The target is a zinc finger CHC2-type domain-containing protein from Bacillota.

Target sequence, possibly a single domain of the protein: MTDVFREVRERVSAQDAARHYGLTFDRRGWALCPFHADKHPSMSFHKGRFRCWVCDVGGDSIDLTARLLGLDAMGAVERLNADFALALPLHRKPTQAEAQQARRRLEVAGAHNAFEEWRSEFINRLNAAFREGHLLLLEDDLDMGRLTDGQAVAIRMHETFEHWSDALMFGTPEEQAQIFRERRAITKWIDKVLNP

Starting nanobody, numbered sequentially along the chain: QVQLVETGGGLVQAGGSLRLSCAASGNFDSDDPMGWFRQAPGKQRELVAAILSDGSAFYADSVKGRFTISRDNTKGSVYLQMNSLKPEDTAVYYCAADDFDDRRPRMTYWGRGTQVTVSS

Computed backbone of the complex, before any changes:
């Protein structure tokens, strides 16, 4: 039983793929990122994976090839198989068990990616609300007897915004899931500070 | 889980210097890349500097020549020496670390951030 995605990832590093497809490298082994207008090499390679530190794209050789050539994941595997002469059996019909496992991996990966996109964005919003409250509390003319609605919420919720951000950044999956379930209520508090 | 804790922020006059430190705890792989990001009010979070375990580094154009990133792989620590500070450098600075085993393209771990305020 051949997991062709695993075989390609293990046999072709992202750096190998980047060199093959013509990315420009400096003497440190960093590349100019082809996915944004890069002036200085911002794409690093480590443990067979790549990351651009400016546009925050990254992955393995399959991800790099797919993004470079505009292919889906299987198309990238097919291209790498051919270009690196891997001789993998790409068109074997999968067994029912293999097909079911592949569908489950895709479903889990898709849900995980969506949650992580939400988590990253929500952390940014919580941190913005926390910082706005902090800046309000530092104003020289702050009048505790005459707070705007936003100022009042910022003061009341300062530690709570910090807690929610910490739970999403450092918490267990269960703690993160609880914040996710409460996201609409939390958004109402965030909006009172950021969109008064 | 990995925790990142930033220290060293504060208020400083323009032209001054600050040194930020970030300590990683938990199951952090000291071989993974680390970096500093910052976010000013109303702006998107942006990279300041990144460093690999071999010491090679990348700097945003706005800080190149003024800031120096370094790391201590034995302690799991990363540092940002900030010289010739400008009011435009005012932001919350975040330490971040990647987990390459996690196959995702994003930094996996983030600190809460430390405020740096540069007065003119």
């Amino acid at each position: 039983m051949t997991d062709v995605f695993r075989e390609v990832r293990e046999r072709v590093s992202a750096q190998d793929a980047a060199r093959h497809y013509g990315l420009t490298f400096d003497r440190r082994g960093w590349a100019l990122c082809p996915f944004h207008a890069d002036k200085h090499p911002s794409m690093s390679f480590h443990k067979g994976r790549f990351r651009c530190w400016v546009c925050d794209v990254g992955g393995d050789s399959i991800d790099l090839t797919a993004r470079l050539l505009g292919l889906d994941a299987m198309g990238a595997v097919e291209r790498l198989n051919a270009d690196f002469a891997l001789a993998l059996p790409l068109h074997r019909k999968p067994t029912q068990a293999e097909a079911q496992q592949a569908r489950r991996r895709l479903e889990v990966a898709g849900a995980h990616n969506a949650f992580e996109e939400w988590r990253s964005e929500f952390i940014n919003r919580l941190n913005a609300a926390f910082r706005e409250g902090h800046l309000l509390l530092l104003e020289d003319d702050l009048d505790m007897g005459r707070l705007t609605d936003g100022q009042a919420v910022a003061i009341r919720m300062h530690e709570t915004f910090e807690h929610w951000s910490d739970a999403l950044m450092f918490g267990t999956p269960e703690e993160q899931a609880q914040i996710f379930r409460e996201r609409r209520a939390i958004t109402k508090w965030i909006d009172k500070v950021l969109n008064p | 889980q990995v925790q990142l804790v930033e220290t060293g922020g504060g208020l400083v006059q323009a032209g001054g210097s600050l040194r930020l430190s970030c300590a990683a705890s938990g199951n952090f792989d000291s071989d993974d890349p680390m970096g500093w990001f910052r976010q000013a009010p109303g702006k998107q979070r942006e990279l300041v500097a990144a460093i690999l375990s071999d010491g090679s580094a990348f700097y945003a154009d706005s800080v190149k020549g003024r800031f120096t990133i370094s790391r201590d792989n034995t302690k799991g620590s990363v540092y940002l020496q900030m010289n010739s500070l400008k009011p435009e450098d005012t932001a919350v600075y975040y330490c971040a670390a990647d987990d390459f085993d996690d196959r995702r393209p994003r930094m996996t771990y983030w600190g809460r951030g430390t405020q740096v305020t540069v007065s003119s």

Every structure described here, and every gain, loss or lack of change in binding, is a computed estimate rather than a measurement.

## Trial 1: D29N

The replacement D29N, in CDR1, is predicted to be tolerated. The binder's Asp29 forms a salt bridge with the target's Lys47, whereas the similarly shaped but neutral asparagine only grazes that lysine. Nearby, the binder's Pro33 comes to rest against the target's His46. The salt bridge appears dispensable, and the starting design remains the baseline.

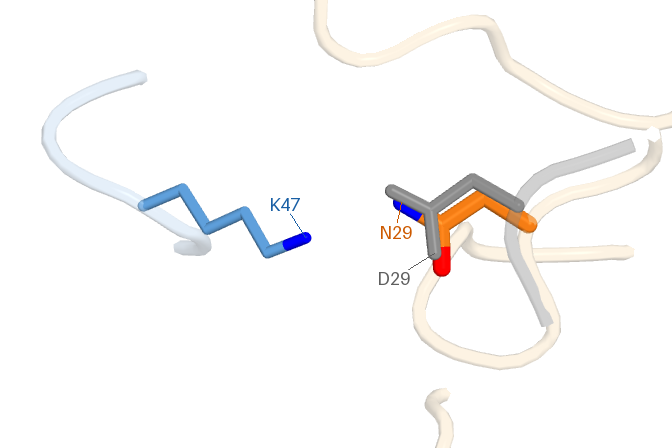
D29N beside the target's Lys47, with the old side chain in gray, the new one in orange and target residues in blue. Only one of the repeated predictions is pictured each time, with dashes for its possible hydrogen bonds; some don't hold up in repeat predictions, and the text doesn't count them.

## Trial 2: D32E+F100L

With D32E+F100L, in CDR1 and CDR3, predicted affinity holds level. The binder's Asp32 hardly reaches the target's Lys47, but the longer glutamate forms a salt bridge with it. Leucine at 100 lies against the target's His46, Lys47 and Arg49 as phenylalanine does, although the backbone hydrogen bond to Arg49 is lost. The binder's Pro33 again meets His46. The replacements may offset each other or may each matter little, and neither is kept.

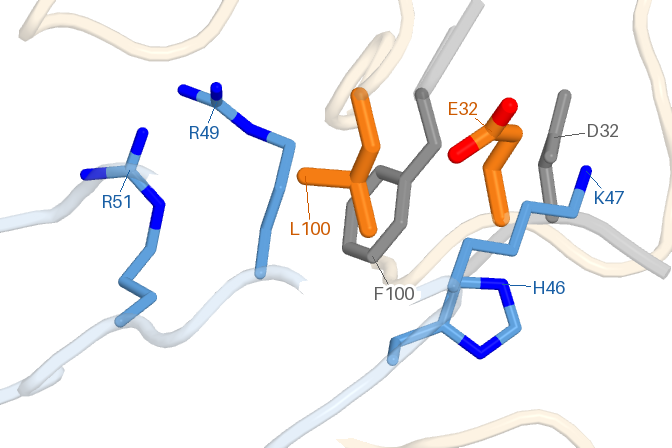
D32E+F100L with the target's His46, Lys47, Arg49 and Arg51.

## Trial 3: S56A

S56A, in CDR2, is predicted to be severely damaging. The binder's Ser56 sits against Trp30, in a target loop, and forms a hydrogen bond with it. The alanine variant cannot be placed reliably on the target, so its contacts are unknown. Since alanine differs from serine only by the hydroxyl, that group probably helps anchor CDR2. Ser56 stays.

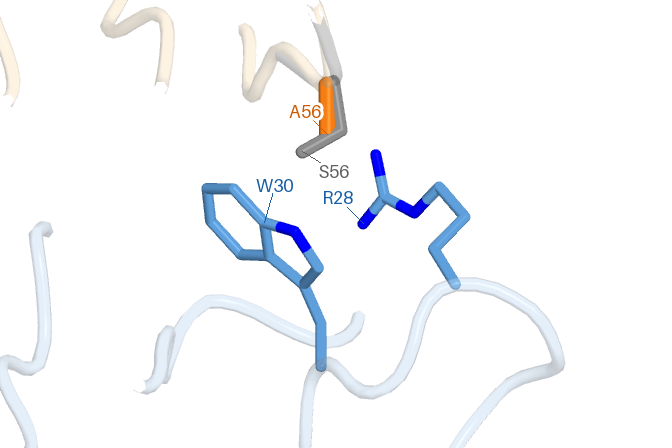
S56A laid onto the baseline's pose, near the target's Arg28 and Trp30.

## Trial 4: R106T

Computed binding is essentially unchanged by R106T in CDR3. Arginine and threonine both bond to the target's Arg51 through the binder's backbone, which may explain why such different side chains serve equally well. The pose shifts: the binder's Pro33, Phe37 and Arg112 gain contact with the target's His46, Trp53 and Asn127 respectively, while its Phe100 leaves His46. The rearrangement brings no net benefit, and the baseline stands.

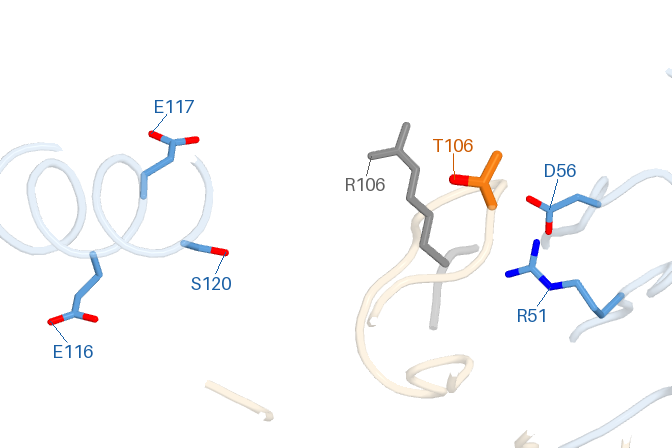
R106T with the target's Arg51, Asp56, Glu116, Glu117 and Ser120.

## Trial 5: F100P

Predicted affinity rises with F100P in CDR3. The binder's Phe100 lies against the target's His46, Lys47 and Arg49. Proline gives up the packing against Arg49 but keeps the rest, including the backbone hydrogen bond to that arginine. The pose adjusts, and the binder's Pro33 touches His46.

A smaller side chain with less contact does better here, so the benefit may come from proline's ring holding the loop in a suitable shape. F100P enters the baseline.

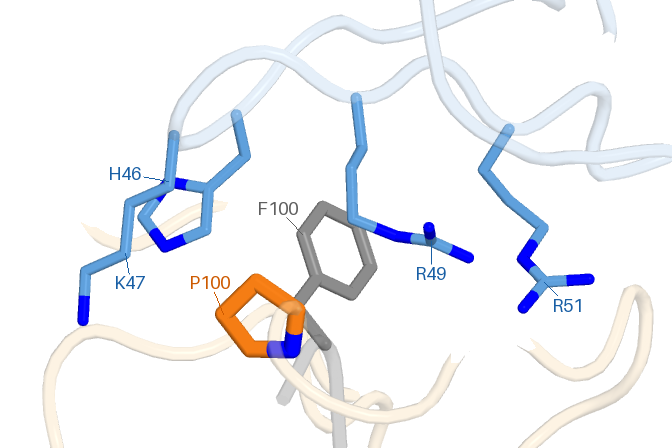
F100P among the target's His46, Lys47, Arg49 and Arg51.

## Trial 6: A57P

Computed binding goes down sharply with A57P in CDR2. The binder's Ala57 makes a backbone hydrogen bond to the target's Arg28, and the proline variant yields no dependable model of the complex. Proline lacks an amide hydrogen and restricts backbone angles, so it may disrupt that bond or distort the stretch of CDR2 facing the target's Trp30. Alanine is retained.

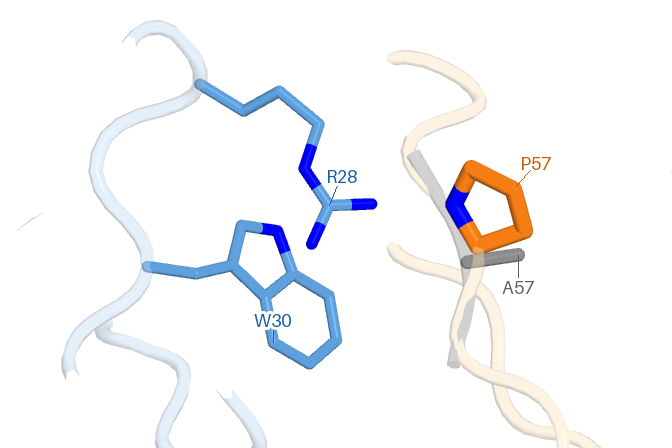
A57P next to the target's Arg28 and Trp30.

## Trial 7: P105G

The CDR3 replacement P105G is predicted to be advantageous. Glycine preserves the backbone hydrogen bond that the binder's Pro105 makes to the target's Arg51, and adds a backbone-to-backbone bond with Gly58, in a target strand. The pose shifts, and a salt bridge that the baseline makes between the binder's Asp32 and the target's Lys47 is lost.

Replacing proline frees an amide hydrogen and lets the chain bend, which plausibly allows the new pairing. The baseline now carries F100P+P105G.

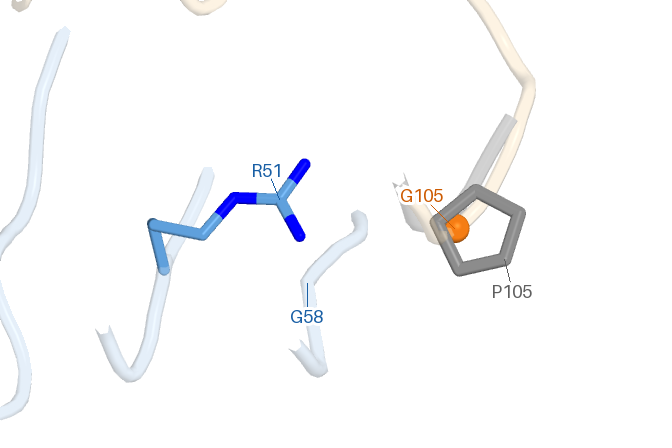
P105G with the target's Arg51 and Gly58.

## Trial 8: R106Q

R106Q, in CDR3, leaves predicted affinity about where it was. Glutamine maintains the binder's backbone hydrogen bond to the target's Arg51, just as threonine does in Trial 4. Together these results suggest that the position contributes mainly through its main chain and needs no positive charge. The replacement is not adopted.

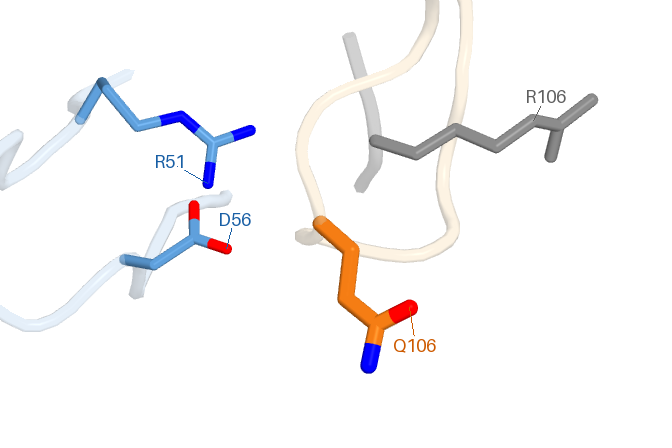
R106Q near the target's Arg51 and Asp56.

## Trial 9: D29E

In CDR1, D29E is predicted to be tolerated. Although glutamate keeps the negative charge, it loses the salt bridge from the binder's Asp29 to the target's Lys47 and finds no lasting partner. The binder's Asp31 pairs with Lys47 instead. Neighboring acidic residues seem able to stand in for one another at this lysine, which would also fit the indifference to D29N. The baseline is unchanged.

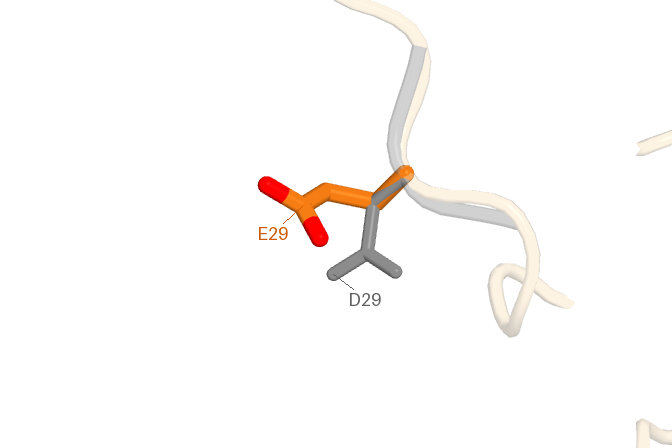
D29E with the old binder laid onto the new pose and no target residue close enough to draw.

## Trial 10: L52N

Computed binding stays about the same with L52N in CDR2. The binder's Leu52 rests on the target's Trp30 and Ser44. Asparagine keeps the Trp30 contact and exchanges the other for a hydrogen bond to the backbone of the target's Phe45. The binder's Ser53 also touches and hydrogen-bonds to the target's His46, and its Asp31 gains a salt bridge with Lys47.

The new polar contacts may only repay the lost packing and the cost of removing water from polar groups. Leucine remains in the baseline.

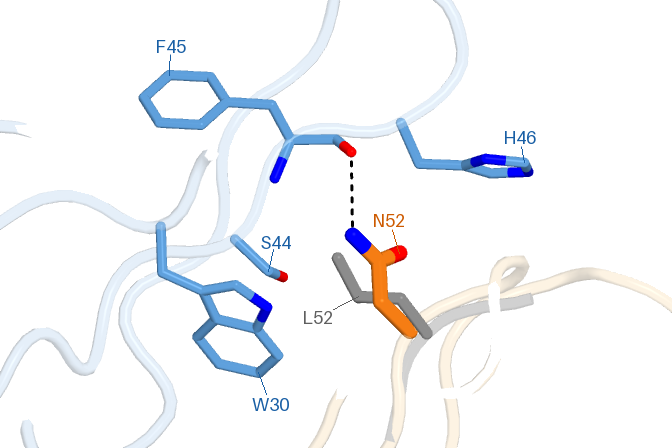
L52N with the target's Trp30, Ser44, Phe45 and His46, the old binder laid onto the new pose.

## Trial 11: P100D

Predicted affinity falls steeply with P100D in CDR3. The binder's Pro100 sits against the target's His46 and Lys47. Aspartate touches and hydrogen-bonds to His46 and keeps the backbone bond to the target's Arg49, but it loses Lys47 and forms no salt bridge with either basic residue.

The pose shifts, and although the binder's Arg103 gains a backbone bond to Arg49, its Gly105 separates from the target's Gly58 and its Phe37 from Trp53. These distant losses support the idea that proline organizes the loop. A nearby positive charge is no guarantee that an acid will help, and Pro100 stays.

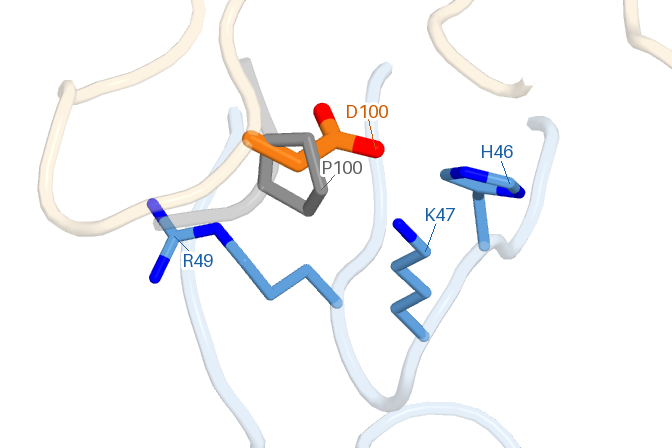
P100D with the target's His46, Lys47 and Arg49.

## Trial 12: S56Y+R106W

The pair S56Y+R106W, in CDR2 and CDR3, is predicted to be highly damaging. In the baseline, the binder's Ser56 nestles against the target's Arg28 and Trp30 and hydrogen-bonds to the latter, while its Arg106 makes a backbone bond to the target's Arg51. With both aromatic residues in place, no trustworthy binding arrangement emerges.

Tyrosine is the likelier culprit, since position 56 is sensitive even to alanine and position 106 accepts threonine and glutamine. Tryptophan is much bulkier than either, however, and is not tested alone. Both replacements are dropped.

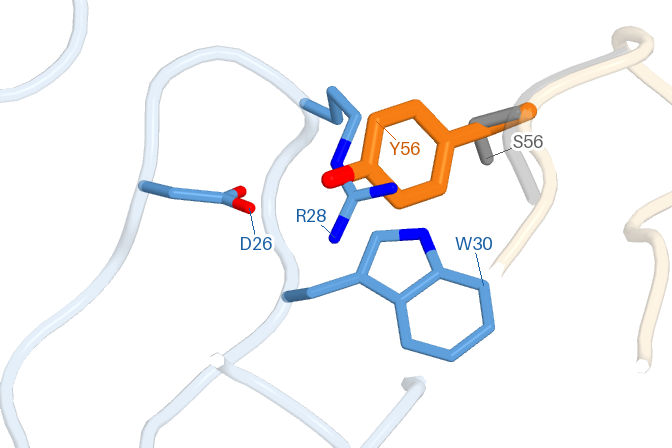
S56Y laid onto the baseline's pose, beside the target's Asp26, Arg28 and Trp30.

## Trial 13: R103N

With R103N in CDR3, computed binding goes down. The binder's Arg103 lies close to the like charges of the target's Arg9 and Arg49, but it also forms a salt bridge with the target's Asp60. The short, neutral asparagine removes both the repulsion and the attraction, and only brushes Arg49. The arginine's reach and salt bridge apparently outweigh its unfavorable neighbors, so it is kept.

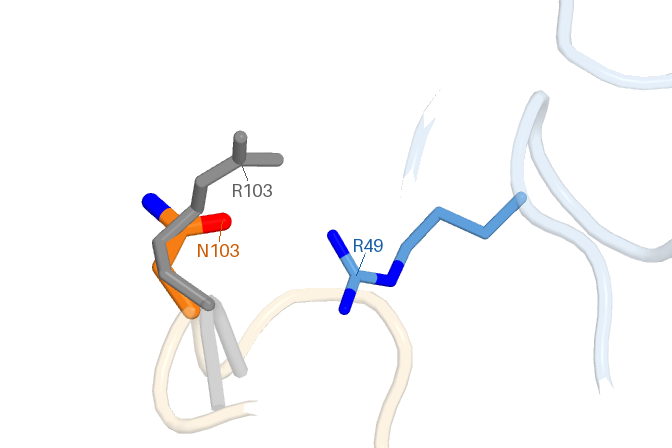
R103N near the target's Arg49, with the old binder laid onto the new pose.

## Trial 14: P100Y

P100Y, in CDR3, is predicted to be damaging. Tyrosine retains proline's contact with the target's Lys47 and the backbone bond to Arg49, but no longer lies against His46. The binder's Asp98 gains packing against the target's Arg51, evidently without making up the difference. As with phenylalanine, a large ring seems a poor substitute for proline's compact shape and constrained backbone. The baseline keeps Pro100.

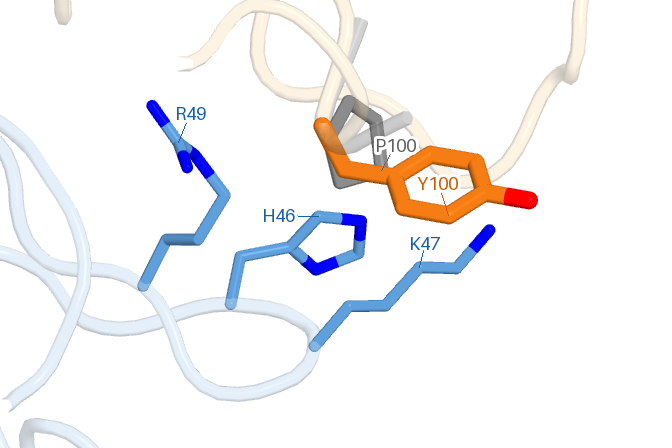
P100Y with the target's His46, Lys47 and Arg49, the old binder laid onto the new pose.

## Trial 15: F58H+M107I

Predicted affinity rises with F58H+M107I, in CDR2 and CDR3. The binder's Phe58 contacts the target's Trp30, His40, Pro41, Ser42 and Val54. Histidine still lies against Trp30, His40 and Ser42, lets go of Val54, and trades packing on Pro41 for a hydrogen bond to its backbone. Isoleucine at 107 preserves methionine's contacts with the target's Arg51 and Trp53, and adds both packing and a backbone hydrogen bond with the target's Asp56. As the pose shifts, the binder's Asp98 settles against Arg51 and Trp53.

A polar ring may suit the exposed backbone at Pro41, and a branched side chain may steady CDR3, but the gain cannot be assigned to either alone. Both join the baseline.

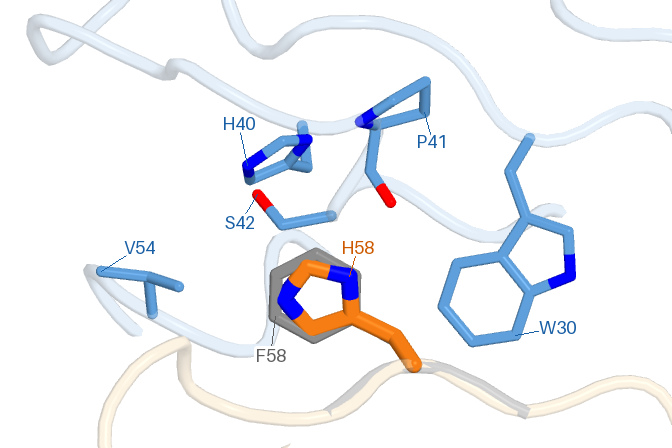
F58H with the target's Trp30, His40, Pro41, Ser42 and Val54, the old binder laid onto the new pose.

## Trial 16: A50L

Computed binding goes down heavily with A50L in CDR2. The binder's Ala50 sits directly against the target's Trp53, and the leucine variant has no credible placement on the target. The small methyl group probably leaves room for the tryptophan ring, which leucine would crowd despite being hydrophobic too. Ala50 is retained.

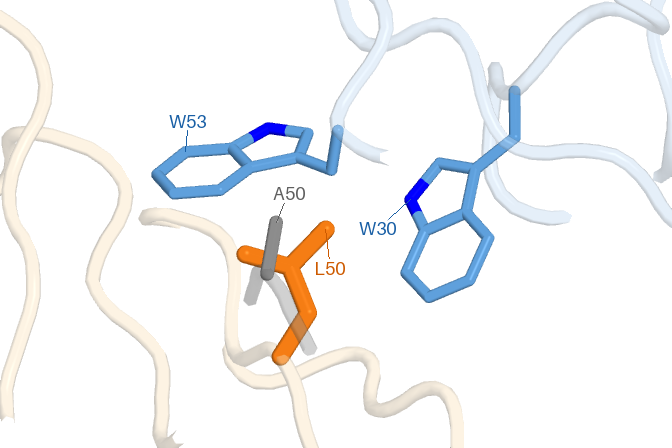
A50L with the target's Trp30 and Trp53.

## The resulting design

The best design overall carries F58H+F100P+P105G+M107I. Its predicted binding is far better than that of the starting nanobody, and its interface is modelled with confidence.

Final sequence: QVQLVETGGGLVQAGGSLRLSCAASGNFDSDDPMGWFRQAPGKQRELVAAILSDGSAHYADSVKGRFTISRDNTKGSVYLQMNSLKPEDTAVYYCAADDPDDRRGRITYWGRGTQVTVSS

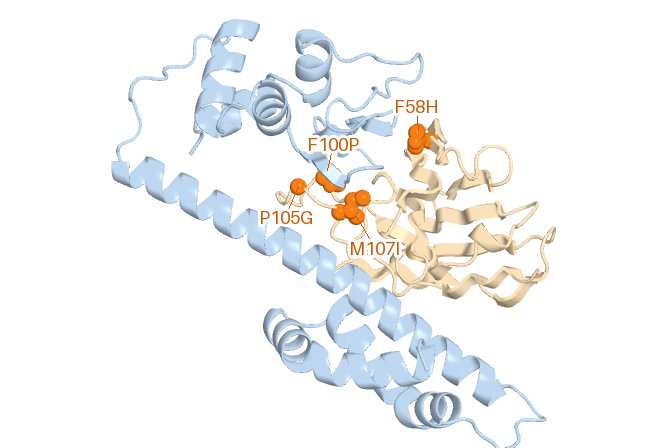
The whole final complex, with the target in pale blue, the binder in pale orange and the side chains that differ from the start as orange spheres.

## What the target wants from a binder

The predictions favor a close fit around the target's Trp30 and Trp53. On the Trp30 side, that means a small hydroxyl-bearing residue at binder position 56, an intact backbone bond from 57 to the target's Arg28, and a ring at 58, where histidine also bonds to the target's Pro41. The target's Trp53 is enclosed by the binder's Pro33, Phe37, Leu47, Ala50, Asp98 and Ile107, and position 50 appears to need a small side chain.

Along the target's Arg49, Arg51, Asp56 and Gly58, the models favor a CDR3 shaped for backbone hydrogen bonds: rigid proline at 100, flexible glycine at 105 and, in company with His58, isoleucine at 107. The binder's Asp98 supplies a salt bridge to Arg51. Arginine is preferred to asparagine at 103, although its salt bridge to the target's Asp60 is absent from the final model.

Binder positions 29, 52 and 106 accept the polar alternatives tried, and rearranging charge pairs around the target's Lys47 brings no predicted gain. The changes to avoid are removing the hydroxyl at 56, proline at 57, added bulk at 50, and aspartate or an aromatic ring in place of proline at 100.